A protein surface that mixes oily side chains, charged groups and exposed backbone poses a chemical problem: a binder must displace water from it without leaving polar atoms stranded. Here that surface belongs to a phage integrase family protein from Shewanella benthica, possibly a single domain of it, and the binder is a helical miniprotein of 82 residues.

Target sequence: MSLLPFLTKLEVKNLLEALNYEEQIYQDVIKMLLLIGQRKSCVFAMEWREVDHERGVWIIPTSKMKAKRPHAVPLTVEVMEILKRRSQEAKRGEKYVFPANRSHSGPCVL

Starting binder: DEEIKELVRRAGPDYKLGHMLLDDLAFLKNYLAGLERKRAIIGTGDPDLEADIRFMEKRVAAARRVITRIATKVIREKEAAQ

Here is the predicted structure of the unmutated complex.
């Protein structure tokens, strides 16, 4: 379910203000959901290897979408800023952009 | 979470963001309950399971705070507009 079609400008503003006091990774994943408009399950499971920095796209593999071919999502400036922040906090070898715990063994659930 | 549900109800029946966030909170609580059931079976000695539980407790707490902040702000803004 995409969040963008159901939220007014005021609702987005209120959500972002409420998030300011929370941990950065929680803020970042919610902002990513708002900006990209992809399914929560795809965003929560975003992997670093799926990001093509040279082309400026996120390539969602067919295994994560019931589709015949991979889906390329353009990365906007704000999305790239989130990815930069996540990469600065990532442990070496981390698979996920939004890891679920300190061991980084799985994707962020929300 | 009856208090949080009441805040969302007071914010209005058409408050889609609040109801979506309540659904997300319910999902997080169910996920945490599943981890707690696993701990009841395998015991408290698995440090990865304990870390996952602590992480999910933090997520549930954060979700509660976010919903409370938003619903309270919406209620106050509606009252000021009247």
């Amino acid at each position: 379910m995409s969040l963008l079609p159901f939220l007014t400008k005021l609702e987005v503003k209120n959500l972002l203000e409420a998030l300011n006091y929370e941990e950065q990774i929680y803020q970042d994943v919610i902002k990513m959901l708002l900006l990209i408009g992809q399914r929560k399950s795809c965003v929560f499971a975003m992997e670093w290897r799926e990001v093509d920095h040279e082309r400026g796209v996120w390539i969602i593999p067919t295994s994560k979408m019931k589709a015949k071919r991979p889906h390329a999502v353009p990365l906007t400036v704000e999305v790239m800023e989130i990815l930069k922040r996540r990469s600065q906090e990532a442990k070496r070898g981390e698979k996920y952009v939004f890891p679920a715990n300190r061991s980084h063994s799985g994707p962020c659930v929300l | 979470d009856e208090e949080i549900k009441e805040l969302v109800r007071r914010a209005g029946p058409d408050y889609k963001l609040g109801h979506m966030l309540l659904d997300d909170l319910a999902f997080l609580k169910n996920y945490l309950a599943g981890l707690e059931r696993k701990r009841a079976i395998i015991g408290t000695g698995d440090p990865d399971l304990e870390a996952d539980i602590r992480f999910m407790e933090k997520r549930v707490a954060a979700a509660r705070r976010v919903i409370t902040r938003i619903a309270t702000k919406v209620i106050r803004e509606k009252e000021a507009a009247q």

All structures here are models, and all binding effects are predicted from them rather than measured.

The binder initially uses its second and third helices. Its L17 and I70 lie against nonpolar side chains, while its D24, R65 and K73 pair with target K40, E22 and E17, respectively. Each design changes binder residues in the incumbent, the best design so far, and its changes are kept only if it takes over that role.

The first design makes I70K in helix 3, where isoleucine rests against target N14, L15 and A18. Here's the deal with this variant: it is predicted to bind worse. The model cannot place it reliably, plausibly because a charged lysine suits this largely nonpolar patch poorly.

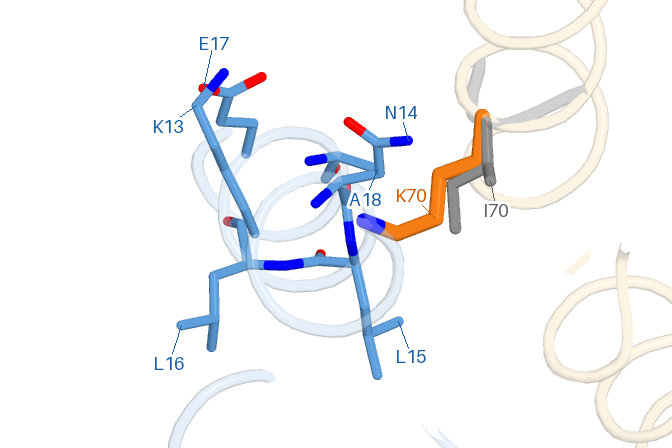
I70K is overlaid on the earlier pose near target N14, L15 and A18, with the old side chain gray, the new one orange and target residues blue. In every panel, a dashed line is a polar contact in that particular model; the text counts only contacts that most of the models share.

In P13D/K16R/G34D, loop residue P13 and helix 2 residue G34 have no lasting partners, while K16 grazes target F6 and E11. Put simply, the binder is expected to stick more tightly, and it becomes the incumbent. R16 hydrogen-bonds to the backbone of target F6 and forms a salt bridge with target E11. Arginine's broad tip can serve both partners, a likely contribution, though the three changes are not separated.

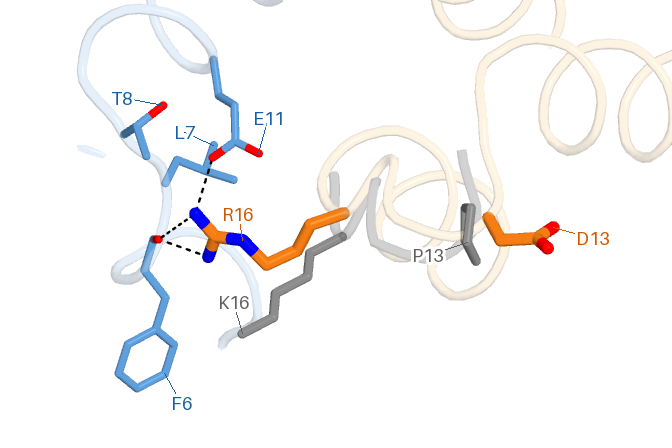
K16R and P13D are shown with target F6, L7, T8 and E11.

L21A/Y31L/F55L shrinks F55, which touches target A100, along with two helix 2 residues currently lacking steady contacts. Applied to the incumbent, it strongly disfavors predicted binding. No dependable pose emerges; the lost bulk may undermine the interface or the binder's own packing.

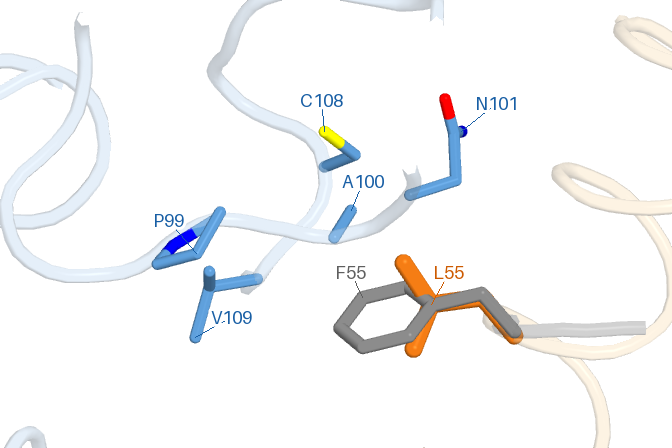
F55L is overlaid on the earlier pose near target P99, A100 and N101.

Before L17D/D52E/V66I, L17 meets target L7 and E11, D52 hydrogen-bonds to target N101 and H104, and V66 touches target A18 and E22. The result: modelled binding deteriorates sharply. Placement becomes uncertain. An aspartate beside a leucine and a glutamate is one suspect, but any of the three could contribute.

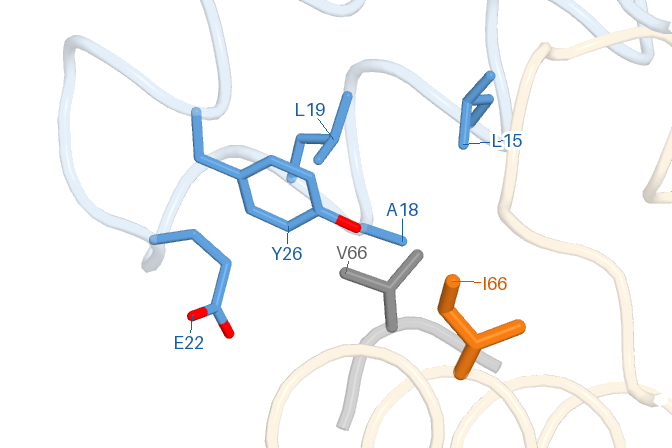
V66I is overlaid on the earlier pose near target A18, L19 and E22.

A62V/R65H alters helix 3, where A62 sits against target Y26 and R65 pairs with target E22. The story with this variant is that it is predicted to bind far worse. It finds no convincing orientation, perhaps because valine crowds the tyrosine or a short, mostly neutral histidine cannot maintain the salt bridge.

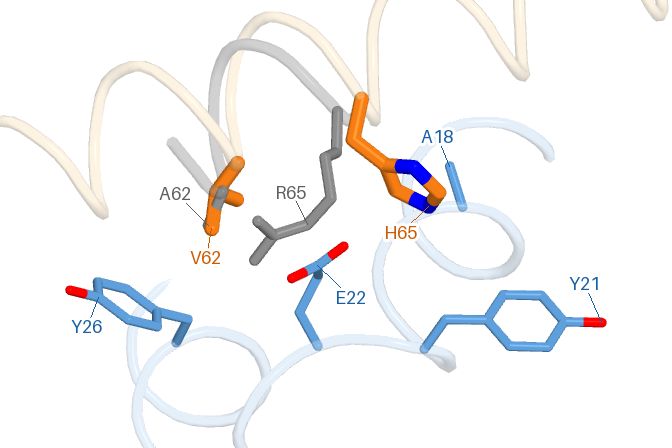
A62V/R65H is shown with target E22 and Y26.

R16Q/M20L replaces the arginine linked to target F6 and E11 and a methionine touching target L3. In short, the binder is expected to stick much less tightly. Its position is unresolved, so the lost charge pairing is only a possible explanation.

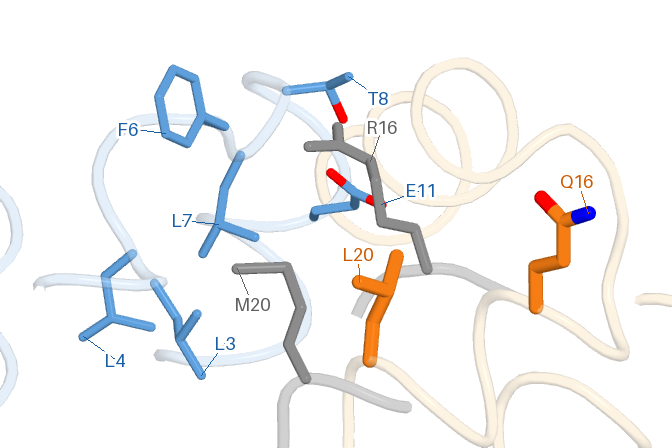
R16Q/M20L is overlaid on the earlier pose near target L3, F6 and E11.

R16P/D52A/T72S replaces that same arginine, the aspartate bonded to target N101 and H104, and a threonine with no regular partner. In the incumbent, these changes heavily disfavor computed binding. No trustworthy pose results. Proline may disturb helix 2, and alanine cannot make aspartate's hydrogen bonds.

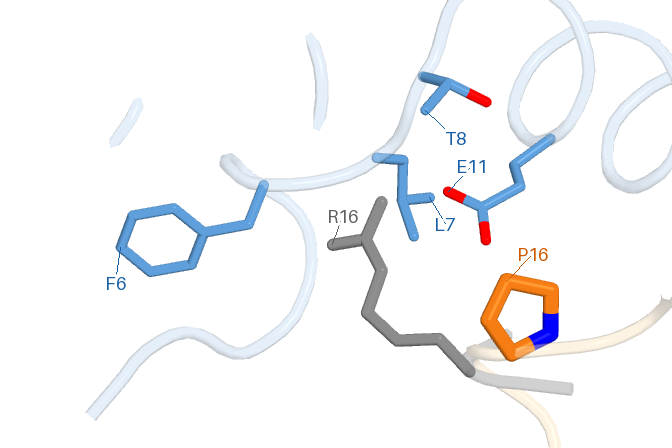
R16P is overlaid on the earlier pose near target F6 and E11.

R16A/L21I trims the arginine reaching target F6 and E11 and reshapes a leucine without stable target contacts. The outcome: predicted binding deteriorates. A16 only brushes target E11, and I21 skims target L15, probably too little to repay the missing polar bonds.

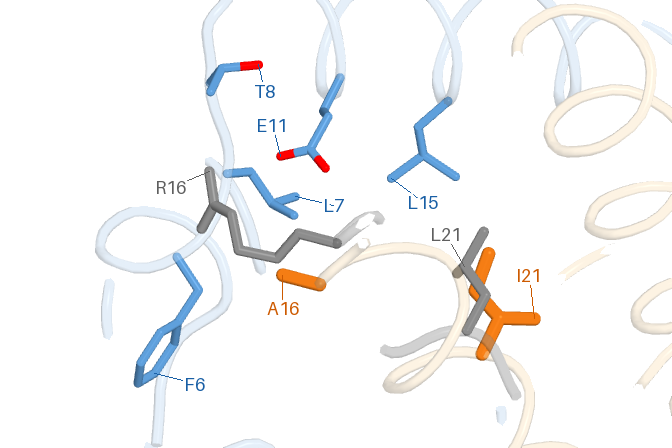
R16A/L21I is shown with target F6, E11 and L15.

R16K/D52A/A62V revisits the arginine at target F6 and E11, the aspartate at target N101 and H104, and the alanine at target Y26. Here's the verdict: it is predicted to bind far worse. It cannot be placed with confidence. Since the starting binder also has K16, suspicion leans toward the other two changes.

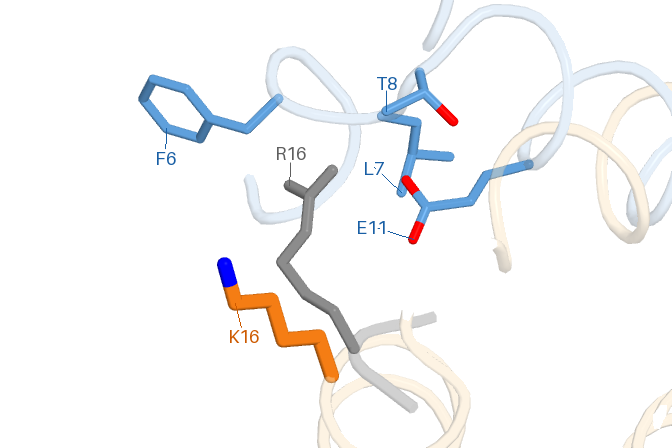
R16K is overlaid on the earlier pose near target F6 and E11.

R59Q changes a helix 3 arginine lying against target Y26. Simply put, the binder is expected to stick far more tightly, making this the new incumbent. Q59 still touches that tyrosine, but the binder shifts: R16 gains target L7 and loses its salt bridge, while L17 gains target L15 and a backbone hydrogen bond with target E11. Removing a long, charged side chain may let the whole interface settle better.

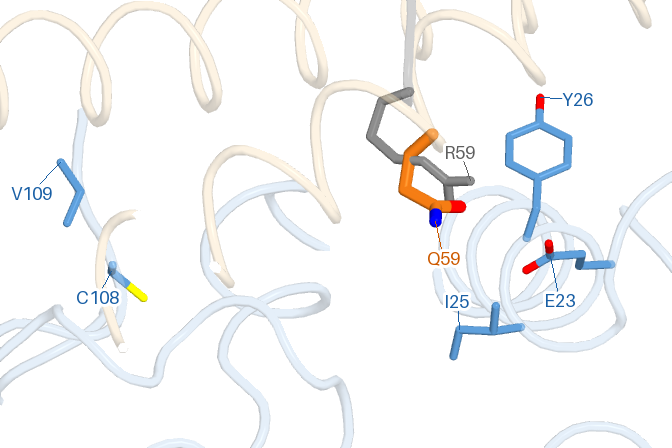
R59Q is shown with target E23, I25 and Y26.

D52A now comes alone. The aspartate nestles against target A100 through R102, hydrogen-bonding to the backbone of target R102 and S103 and to the serine's side chain. Applied to the incumbent, the change strongly disfavors modelled binding. A52 holds no lasting contact, the binder moves, and its M20, D24 and Y31 each lose a partner. The carboxylate apparently anchors more than its own neighborhood.

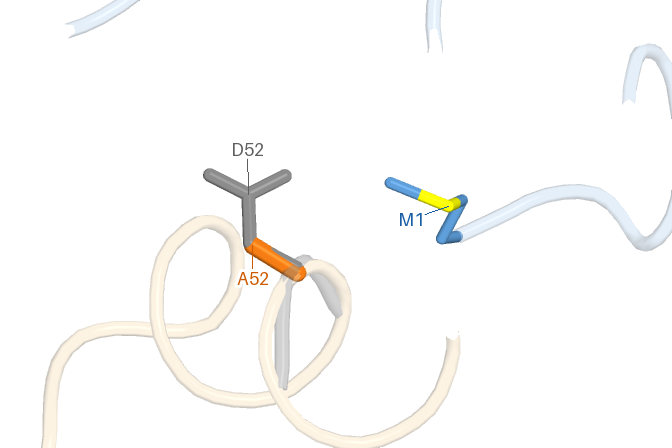
D52A is shown with the old binder overlaid on the new pose and target M1 drawn.

Q59L/R64K replaces the glutamine against target Y26 and an arginine with no steady target partner. The result: predicted binding improves, and both changes are carried forward. L59 reaches target Y26, V29 and F44, while binder L17 and L21 gain target L34. K64 remains unengaged, so leucine's fit in a hydrophobic pocket is the likelier, though unisolated, cause.

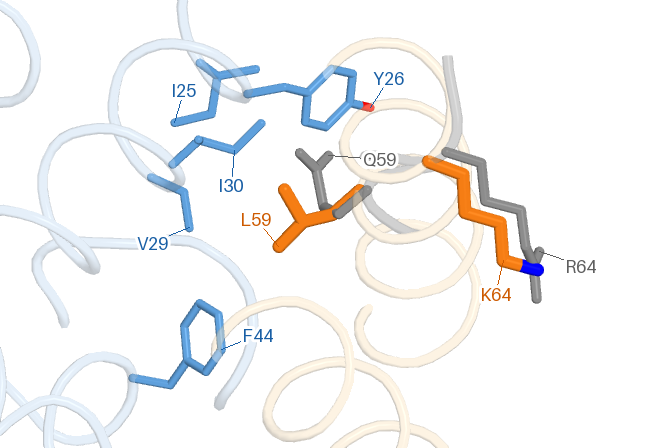
Q59L/R64K is shown with target Y26, V29 and F44.

Going into L17I/Y31M/D52H, L17 touches target L7 and L34, Y31 meets target F44, A100 and G106, and D52 grips its loop, now with a salt bridge to target R102. The deal here is that the variant is predicted to bind worse. I17 keeps its partners, but M31 retains only target F44, losing a hydrogen bond to the backbone of target A100, and H52 holds only target A100 and N101. The thinner polar network probably explains the decline.

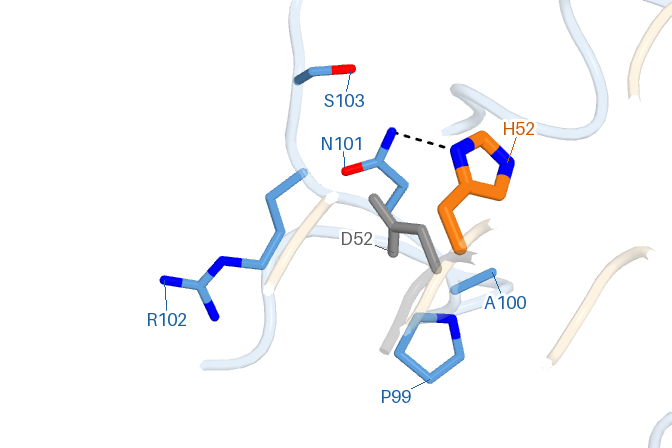
D52H is shown with target P99 through S103.

L49F/R65Y/R69E replaces a leucine touching target S103 and two arginines paired with target E22; R69 also contacts target A18 and Y21. Put plainly, the binder is expected to stick much less tightly. No reliable arrangement appears, possibly because attraction to the target's glutamate turns into repulsion.

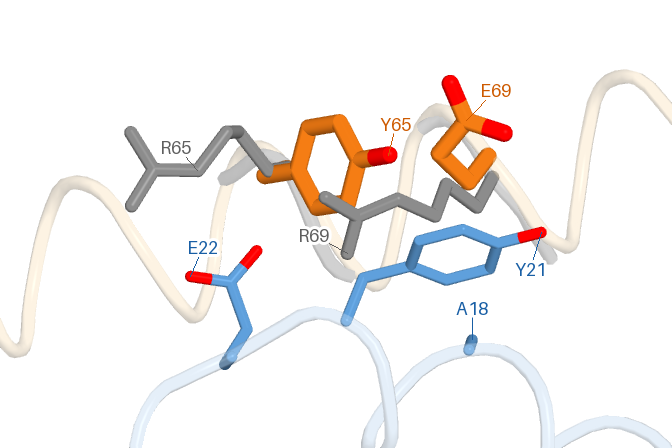
R69E and R65Y are overlaid on the earlier pose near target A18, Y21 and E22.

D48L changes a helix 3 aspartate resting on target R102 and S103. Applied to the incumbent, it is roughly neutral for predicted binding and is not kept. Leucine touches the same residues, suggesting that charge matters little here.

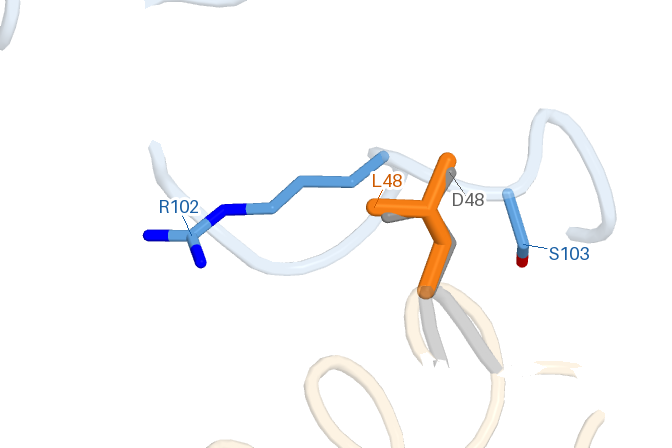
D48L is shown with target R102 and S103.

L17H/A62R replaces the leucine against target L7 and L34 and the alanine against target E22 and Y26. The outcome: computed binding deteriorates steeply. The model settles on no clear pose. Histidine may be too polar among leucines, or arginine too large for alanine's space.

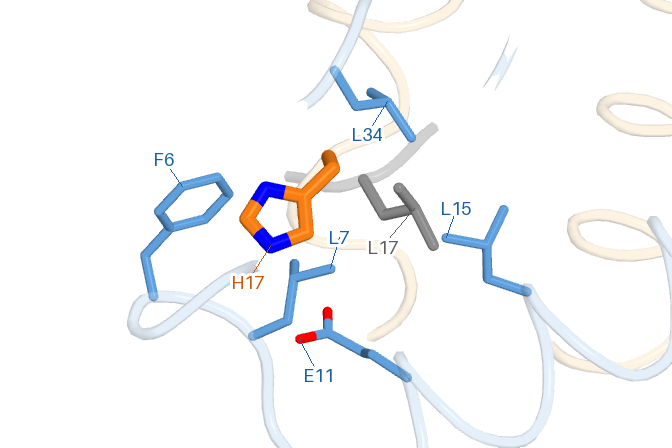
L17H is overlaid on the earlier pose near target L7, E11 and L34.

The best design overall comes from the Q59L/R64K step. It carries P13D/K16R/G34D/R59L/R64K and is predicted to bind far better than the start, through a confidently modelled interface.

Final binder: DEEIKELVRRAGDDYRLGHMLLDDLAFLKNYLADLERKRAIIGTGDPDLEADIRFMEKLVAAAKRVITRIATKVIREKEAAQ

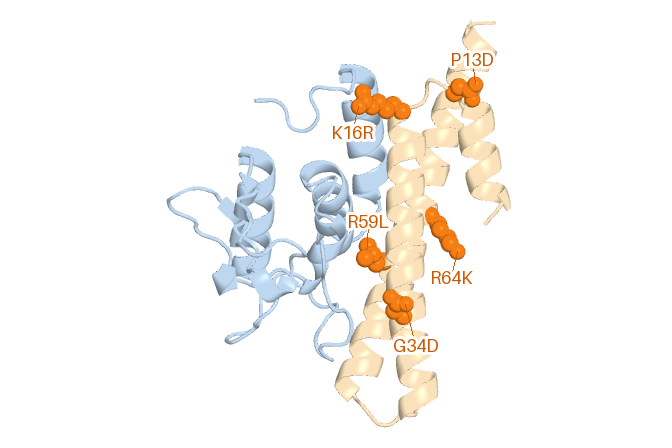
The final complex shows the target in pale blue and the binder in pale orange, with side chains that differ from the start as orange spheres.

Against this target, the predictions favor a hydrophobic center with polar anchors around it. Binder L17, M20, L21, F27 and L28 cover a patch that includes target L7, L33, L34 and F44. At binder position 59, glutamine outperforms arginine, and leucine appears better still. The clearest anchor is binder D52, whose carboxylate engages the target loop from N101 to S103, whereas nearby position 48 accepts aspartate or leucine.

With less certainty, because the changes come in groups, the predictions favor binder arginines at 16, 65 and 69, aromatic rings at 31 and 55, and a small residue at 62. They argue against lysine in place of binder I70, polar side chains at 17, and above all stripping the aspartate from 52.